# Mutations in a minibinder against a DUF424 domain-containing protein

The target is a DUF424 domain-containing protein from the DPANN group: MIAKEHITTNNRLILTVCDKGIIGKKFETTDLKLDLSSDFYKGKEKTEKEIVKLFEQAYMINLVGQRSVELGLKSKIISKKDIIKIKDIPYVQAISSDS

The starting design is a helical minibinder of 94 residues: SKEIEKLLDELLESDDLAEQARLVKKILKKLEKKFGKNKALSKMLKEIQSFGPGAVEVLEMMAADPEKAKEFGEFAQDMIVKFVEMVREILRSS

The site lies mostly on the target's strands, with nearby loops and helices. It combines nonpolar side chains such as Ile14, Phe40 and Met60 with polar and charged ones such as Arg12, Asp31, Lys33 and Gln93.

Every structure and binding effect described here is computed, not measured. Mutations are always in the binder, and each variant is made from and compared with the reference, the best design so far. The first reference is the starting design, which has no reliable modelled position on the target.

## Phe51 to Gln, Glu74 to Asp and Phe75 to Tyr

This variant alters one residue in binder helix 3 and two in helix 4, none with assignable contacts. It is predicted to bind worse. Its placement is also uncertain, so contacts offer no explanation.

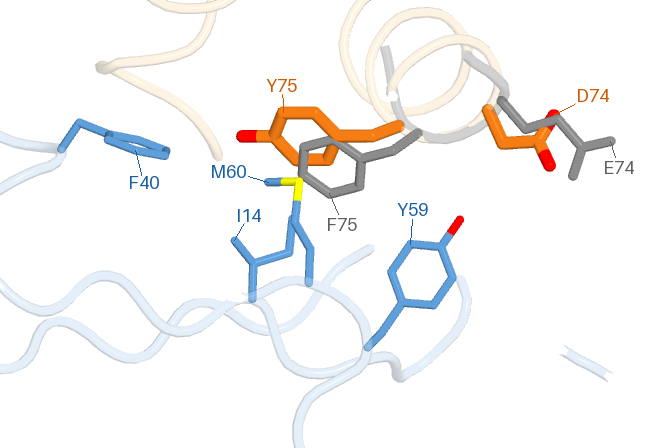
Phe75 to Tyr and Glu74 to Asp in superposition, old side chains gray and new ones orange, with target Ile14, Phe40, Tyr59 and Met60 in blue. In every panel, a dashed line is a polar contact in that particular model; the text follows the consensus of the predictions, so the two can differ.

## Phe51 to Met and Glu71 to Ala

A flexible side chain replaces an aromatic ring and a methyl group replaces an acid, again at positions without known partners. Predicted binding is weaker. The model cannot place this binder either, and the starting design remains the reference.

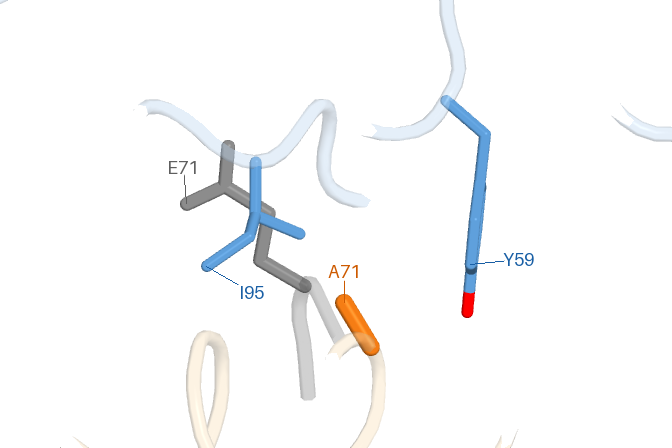
Glu71 to Ala in superposition, with target Tyr59 and Ile95.

## Glu47 to Arg and Glu74 to Arg

Two glutamates with undefined contacts become positively charged. Predicted affinity increases greatly, and this variant becomes the reference.

The binder now has a defined position. Arg47 grazes target Asp82 and Ile95, while Arg74 sits near the like charge of target Lys33. Attraction between Arg47 and Asp82 may help, but these sparse contacts do not explain so large a gain.

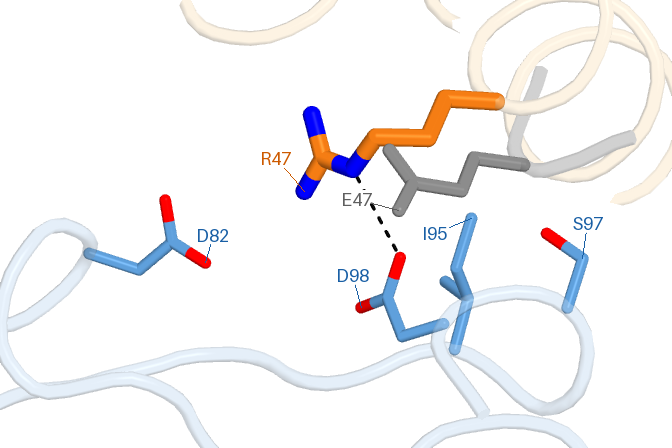
Glu47 to Arg, with target Asp82, Ile95, Ser97 and Asp98.

## Glu57 to Lys, Lys70 to Ala and Phe72 to Trp

In the reference, Glu57 hydrogen-bonds to target Thr8 and Asn10 and forms a salt bridge with Arg12. Lys70 pairs with target Asp39, and Phe72 rests against target His6, Ile14 and Phe40.

With all three replaced, the binder is predicted to bind far worse and loses its defined position. Lysine probably repels target Arg12, though the lost Asp39 pairing or the bulkier tryptophan could also contribute.

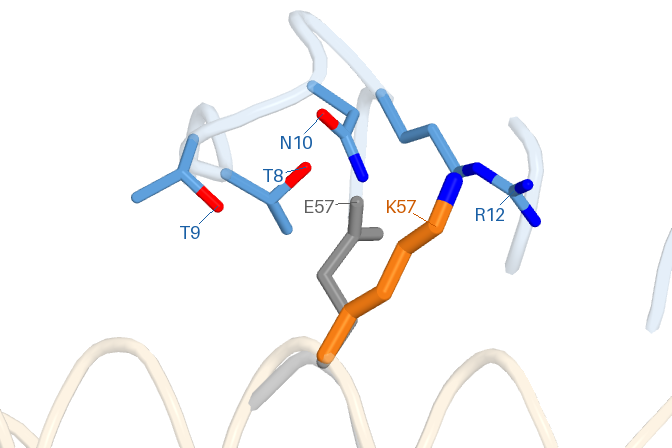
Glu57 to Lys in superposition, with target Thr8, Thr9, Asn10 and Arg12.

## Glu57 to Thr and Phe75 to Asn

Threonine replaces the partner of target Arg12, and asparagine replaces a ring lying against target Phe40, Met60, Asn62 and Gln93. Predicted binding is much weaker, and no reliable complex emerges. Threonine likely lacks the reach and charge of Glu57, while asparagine would cover little of the surface beneath Phe75.

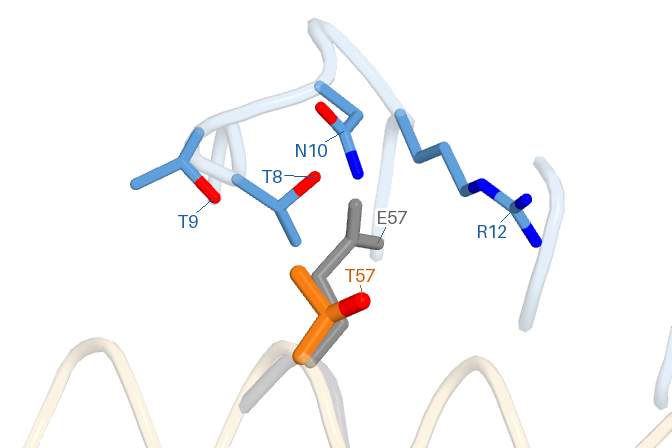
Glu57 to Thr in superposition, with target Thr8, Thr9, Asn10 and Arg12.

## Glu57 to Ser, Glu71 to Ser and Phe75 to Tyr

Alongside Glu57 and Phe75, this variant changes Glu71, which hydrogen-bonds to target His6 and, backbone to backbone, to Phe40. Predicted affinity decreases sharply, leaving the placement unresolved. The serines may be too short to keep the glutamates' side-chain bonds, and the tyrosine hydroxyl may fit poorly among the ring's neighbours.

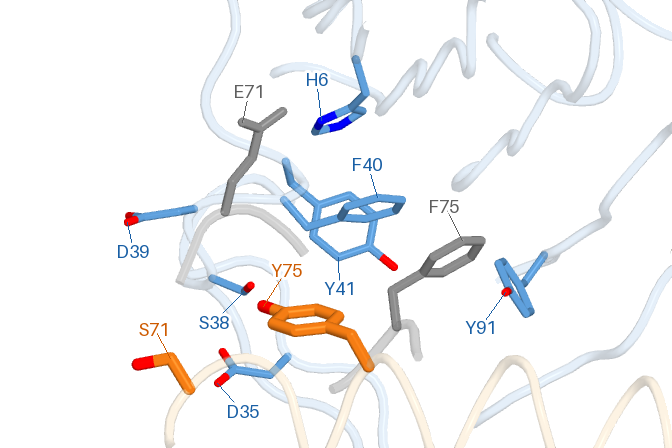
Phe75 to Tyr and Glu71 to Ser in superposition, with target residues including His6, Asp35, Phe40 and Tyr91.

## Glu57 to Lys and Lys68 to His

The charge reversal opposite target Arg12 now accompanies a change at Lys68, which hydrogen-bonds to the backbone of target Ile7. The pair is predicted to bind far worse, with no dependable contacts. Repulsion from Arg12 is again plausible, and histidine may fall short of the target backbone.

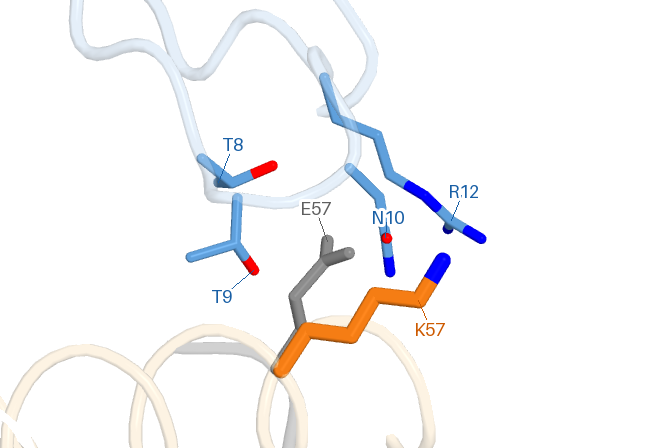
Glu57 to Lys in superposition, beside target Thr8, Thr9, Asn10 and Arg12.

## Lys46 to Met, Glu57 to Gln and Lys70 to Glu

Lys46 has no lasting contact, whereas Glu57 and Lys70 form salt bridges with target Arg12 and Asp39. Predicted binding is far weaker, and the binder's position becomes uncertain. Glutamine keeps roughly the shape of glutamate, which suggests that charge matters at position 57. However, Glu70 could also repel target Asp39.

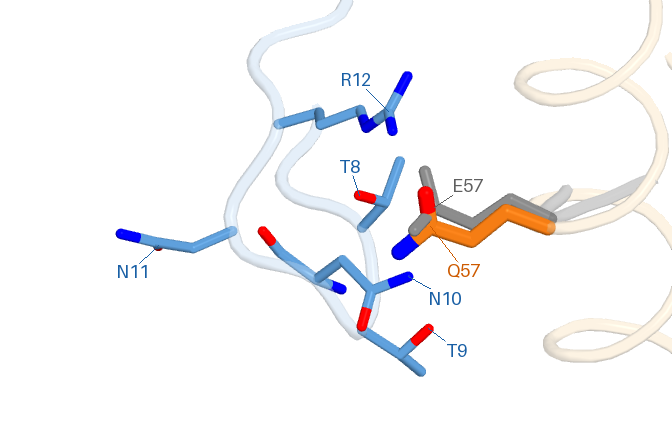
Glu57 to Gln in superposition, with target Thr8 through Arg12.

## Met61 to Val and Lys70 to Ile

Met61 lies against target Thr8 and Thr9, and Lys70 pairs with target Asp39. Replacing both causes a large decrease in predicted affinity, and the complex is no longer well defined. Valine has less reach and isoleucine cannot form a salt bridge. Both also branch near the backbone, which may strain the helices.

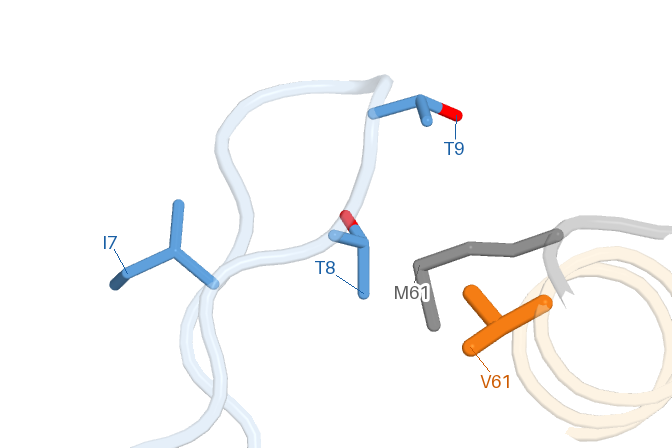
Met61 to Val, with target Ile7, Thr8 and Thr9.

## Arg74 to Glu, Lys82 to Ile and Glu85 to Arg

Along binder helix 4, Arg74 is close to target Lys33, Lys82 only brushes target Gln93, and Glu85 has no regular partner. The variant is predicted to bind far better, and all three mutations carry forward.

Glu74, the starting residue restored, lies against target Lys33 and hydrogen-bonds to the Asp35 backbone. Ile82 meets target Ile84 and Gln93, and Arg85 forms a salt bridge with target Asp31. Binder Phe51 and Phe75 gain contacts with target Gln93, while a few contacts elsewhere lapse. Better charge matching and added nonpolar packing probably account for the gain, though their shares cannot be separated.

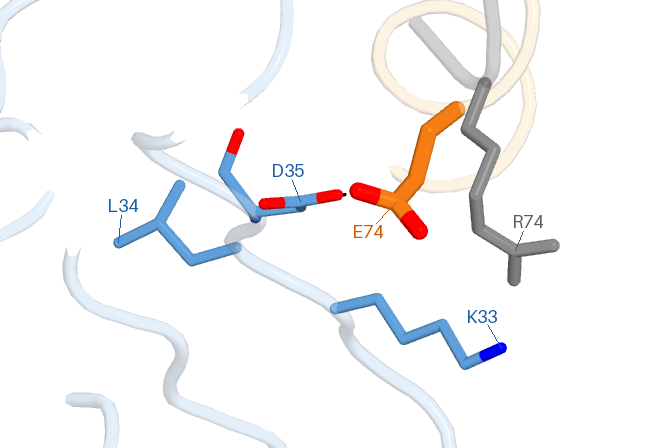
Arg74 to Glu, with target Lys33, Leu34 and Asp35.

## Pro53 to Thr and Met79 to Glu

Pro53 makes marginal contact with target Tyr59, while Met79 sits against target Met60 and Gln93. Predicted binding is much weaker with these mutations.

Thr53 stays marginal. Glu79 hydrogen-bonds to target Gln93 but gives up the methionine's packing, and binder Phe51 also parts from target Met60. The likely cost is a charge placed on a nonpolar patch, which a hydrogen bond does not repay.

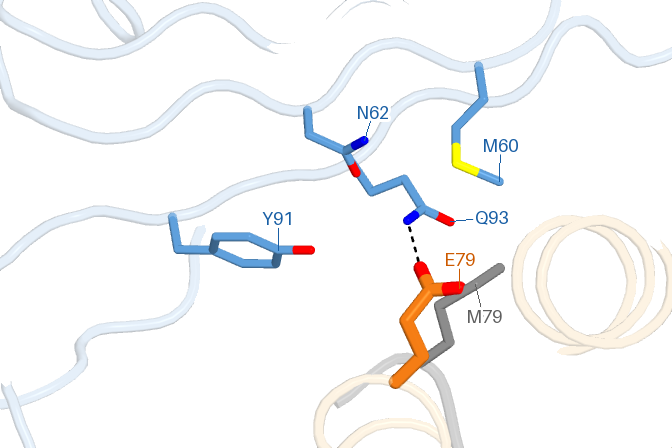
Met79 to Glu, with target Met60, Asn62, Tyr91 and Gln93.

## Glu71 to Phe, Phe72 to Tyr and Arg85 to Met

Glu71 hydrogen-bonds to target His6, Phe72 fits against target His6, Ile14 and Phe40, and Arg85 pairs with target Asp31. Predicted affinity decreases steeply, and the model finds no trustworthy arrangement. The nonpolar replacements cannot keep either polar interaction, and Tyr72 may bury a hydroxyl without a partner.

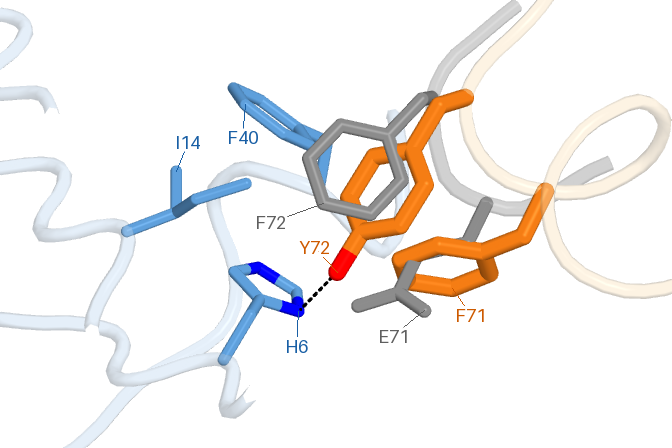
Phe72 to Tyr and Glu71 to Phe, with target His6, Ile14 and Phe40.

## Glu57 to Gly and Arg85 to Glu

Both original residues form salt bridges, with target Arg12 and Asp31 respectively. This variant is predicted to bind much worse and cannot be placed reliably. Glycine removes the side chain and may loosen helix 3, while Glu85 would face another acid.

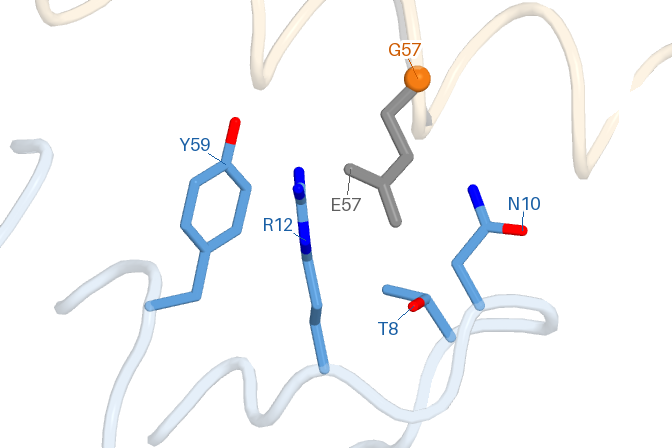
Glu57 to Gly in superposition, with target Thr8, Asn10, Arg12 and Tyr59.

## Ala55 to Leu and Asp78 to Asn

Ala55 has no consistent target contact. Asp78 rests against target Leu32 and Tyr91, hydrogen-bonding to Tyr91 and the Lys33 backbone. Predicted binding is stronger, making this variant the reference.

Leu55 also stays off the target, and Asn78 keeps the Leu32 and Lys33 contacts but releases Tyr91. Binder Ile82 now reaches that tyrosine, and Met79 gains a backbone hydrogen bond with target Gln93, although Phe51 loses target Met60. A small resettling of the helices may be responsible, but the contacts single out neither mutation.

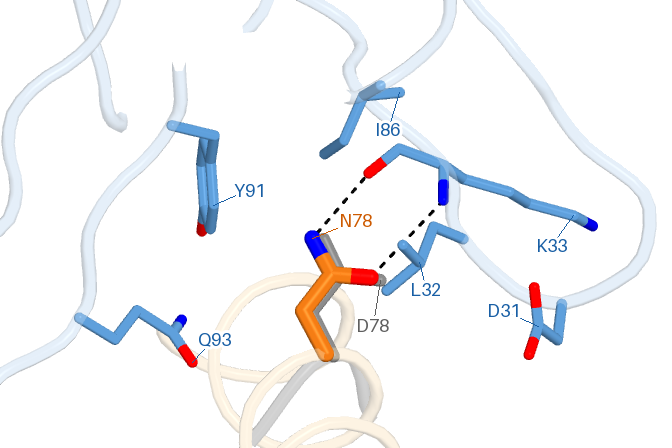
Asp78 to Asn, with target residues including Leu32, Lys33 and Tyr91.

## Ile48 to Val, Gly54 to Ala and Val84 to Ala

Binder Ile48 and Val84 make no lasting target contact, and Gly54 skims target Tyr59, Met60 and Ile95. Predicted affinity is essentially unchanged, so the reference stays.

Ala54 settles against target Tyr59, Ser50 bonds to target Asp98 and Phe51 regains target Met60, while Ile82 loses target Tyr91. These changes may be minor or may cancel.

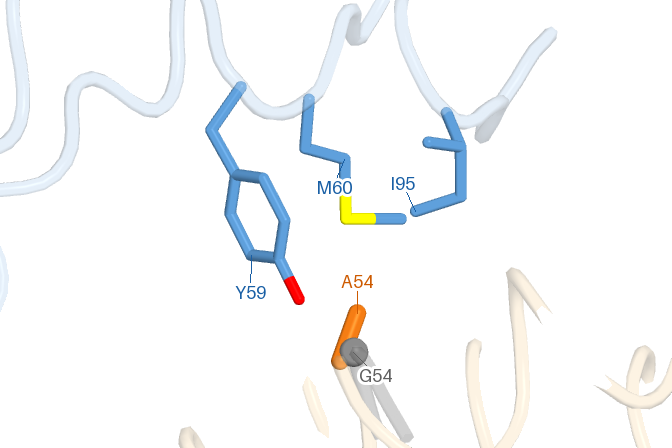
Gly54 to Ala, with target Tyr59, Met60 and Ile95.

## Ser50 to Ala and Gly54 to Ala

Ser50 lightly touches target Ile95, part of the patch beside Gly54. With alanine at both positions, the binder is predicted to bind about as well, and the reference is kept.

Ala50 contacts target Ile95, Ala54 contacts target Tyr59, and Phe51 adds target Met60 and Ile95. Extra packing in this region appears to contribute little.

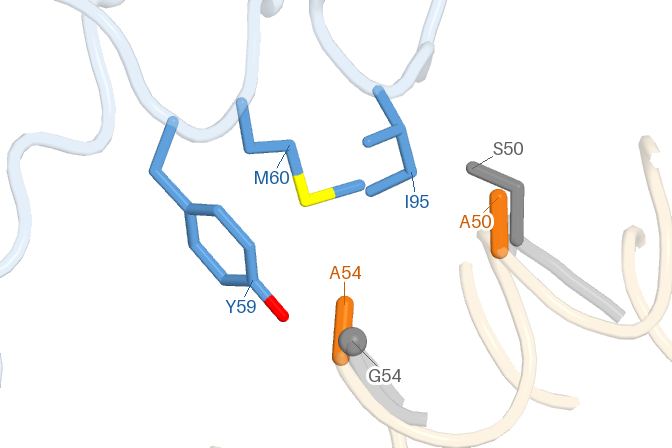
Gly54 to Ala and Ser50 to Ala, with target Tyr59, Met60 and Ile95.

## The resulting design

The best design overall is the variant that introduces Ala55 to Leu and Asp78 to Asn: SKEIEKLLDELLESDDLAEQARLVKKILKKLEKKFGKNKALSKMLKRIQSFGPGLVEVLEMMAADPEKAKEFGEFAQNMIVIFVRMVREILRSS

It also carries Glu47 to Arg, Lys82 to Ile and Glu85 to Arg, with position 74 back at glutamate. Its predicted binding is far stronger than that of the starting design, and its interface is modelled with confidence.

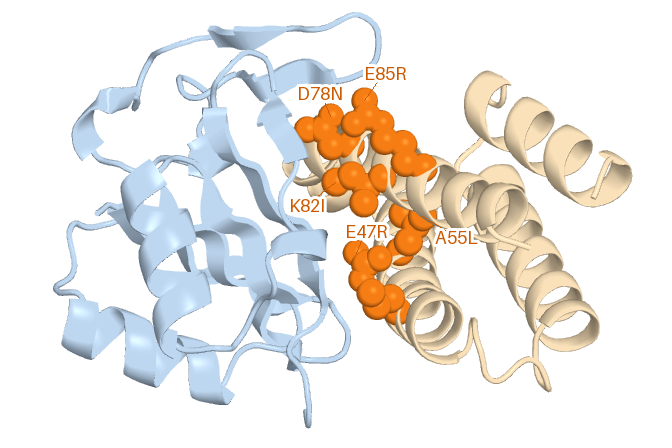
The whole complex, target pale blue and binder pale orange, with side chains that differ from the start as orange spheres.

## What this target wants from a binder

The predictions favor a nonpolar centre on binder helix 4. Phe72 and Phe75 cover target Ile14 and Phe40, while Phe75, Met79 and helix 3's Val58 meet target Met60. Ile82 extends this packing to target Ile84 and Tyr91, and the long Met61 reaches target Thr8 and Thr9.

Around that centre, they favor complementary charges: Glu57 at target Arg12, Glu74 beside target Lys33, Arg85 at target Asp31 and Arg47 at target Asp82. Hydrogen bonds complete the interface, from Glu57 to target Thr8 and Asn10, from Glu71 to target His6, and from Lys68 and Asn78 to the target backbone.

The predictions argue against replacing Glu57, charging position 79, putting larger or more polar side chains at positions 72 and 75, and setting like charges opposite each other. Every variant that replaces Lys70 or Glu71 also fares worse, whereas alanine at positions 50 and 54 is tolerated without predicted benefit. Because each variant combines mutations, these preferences are inferences, best supported where several variants agree, as at Glu57.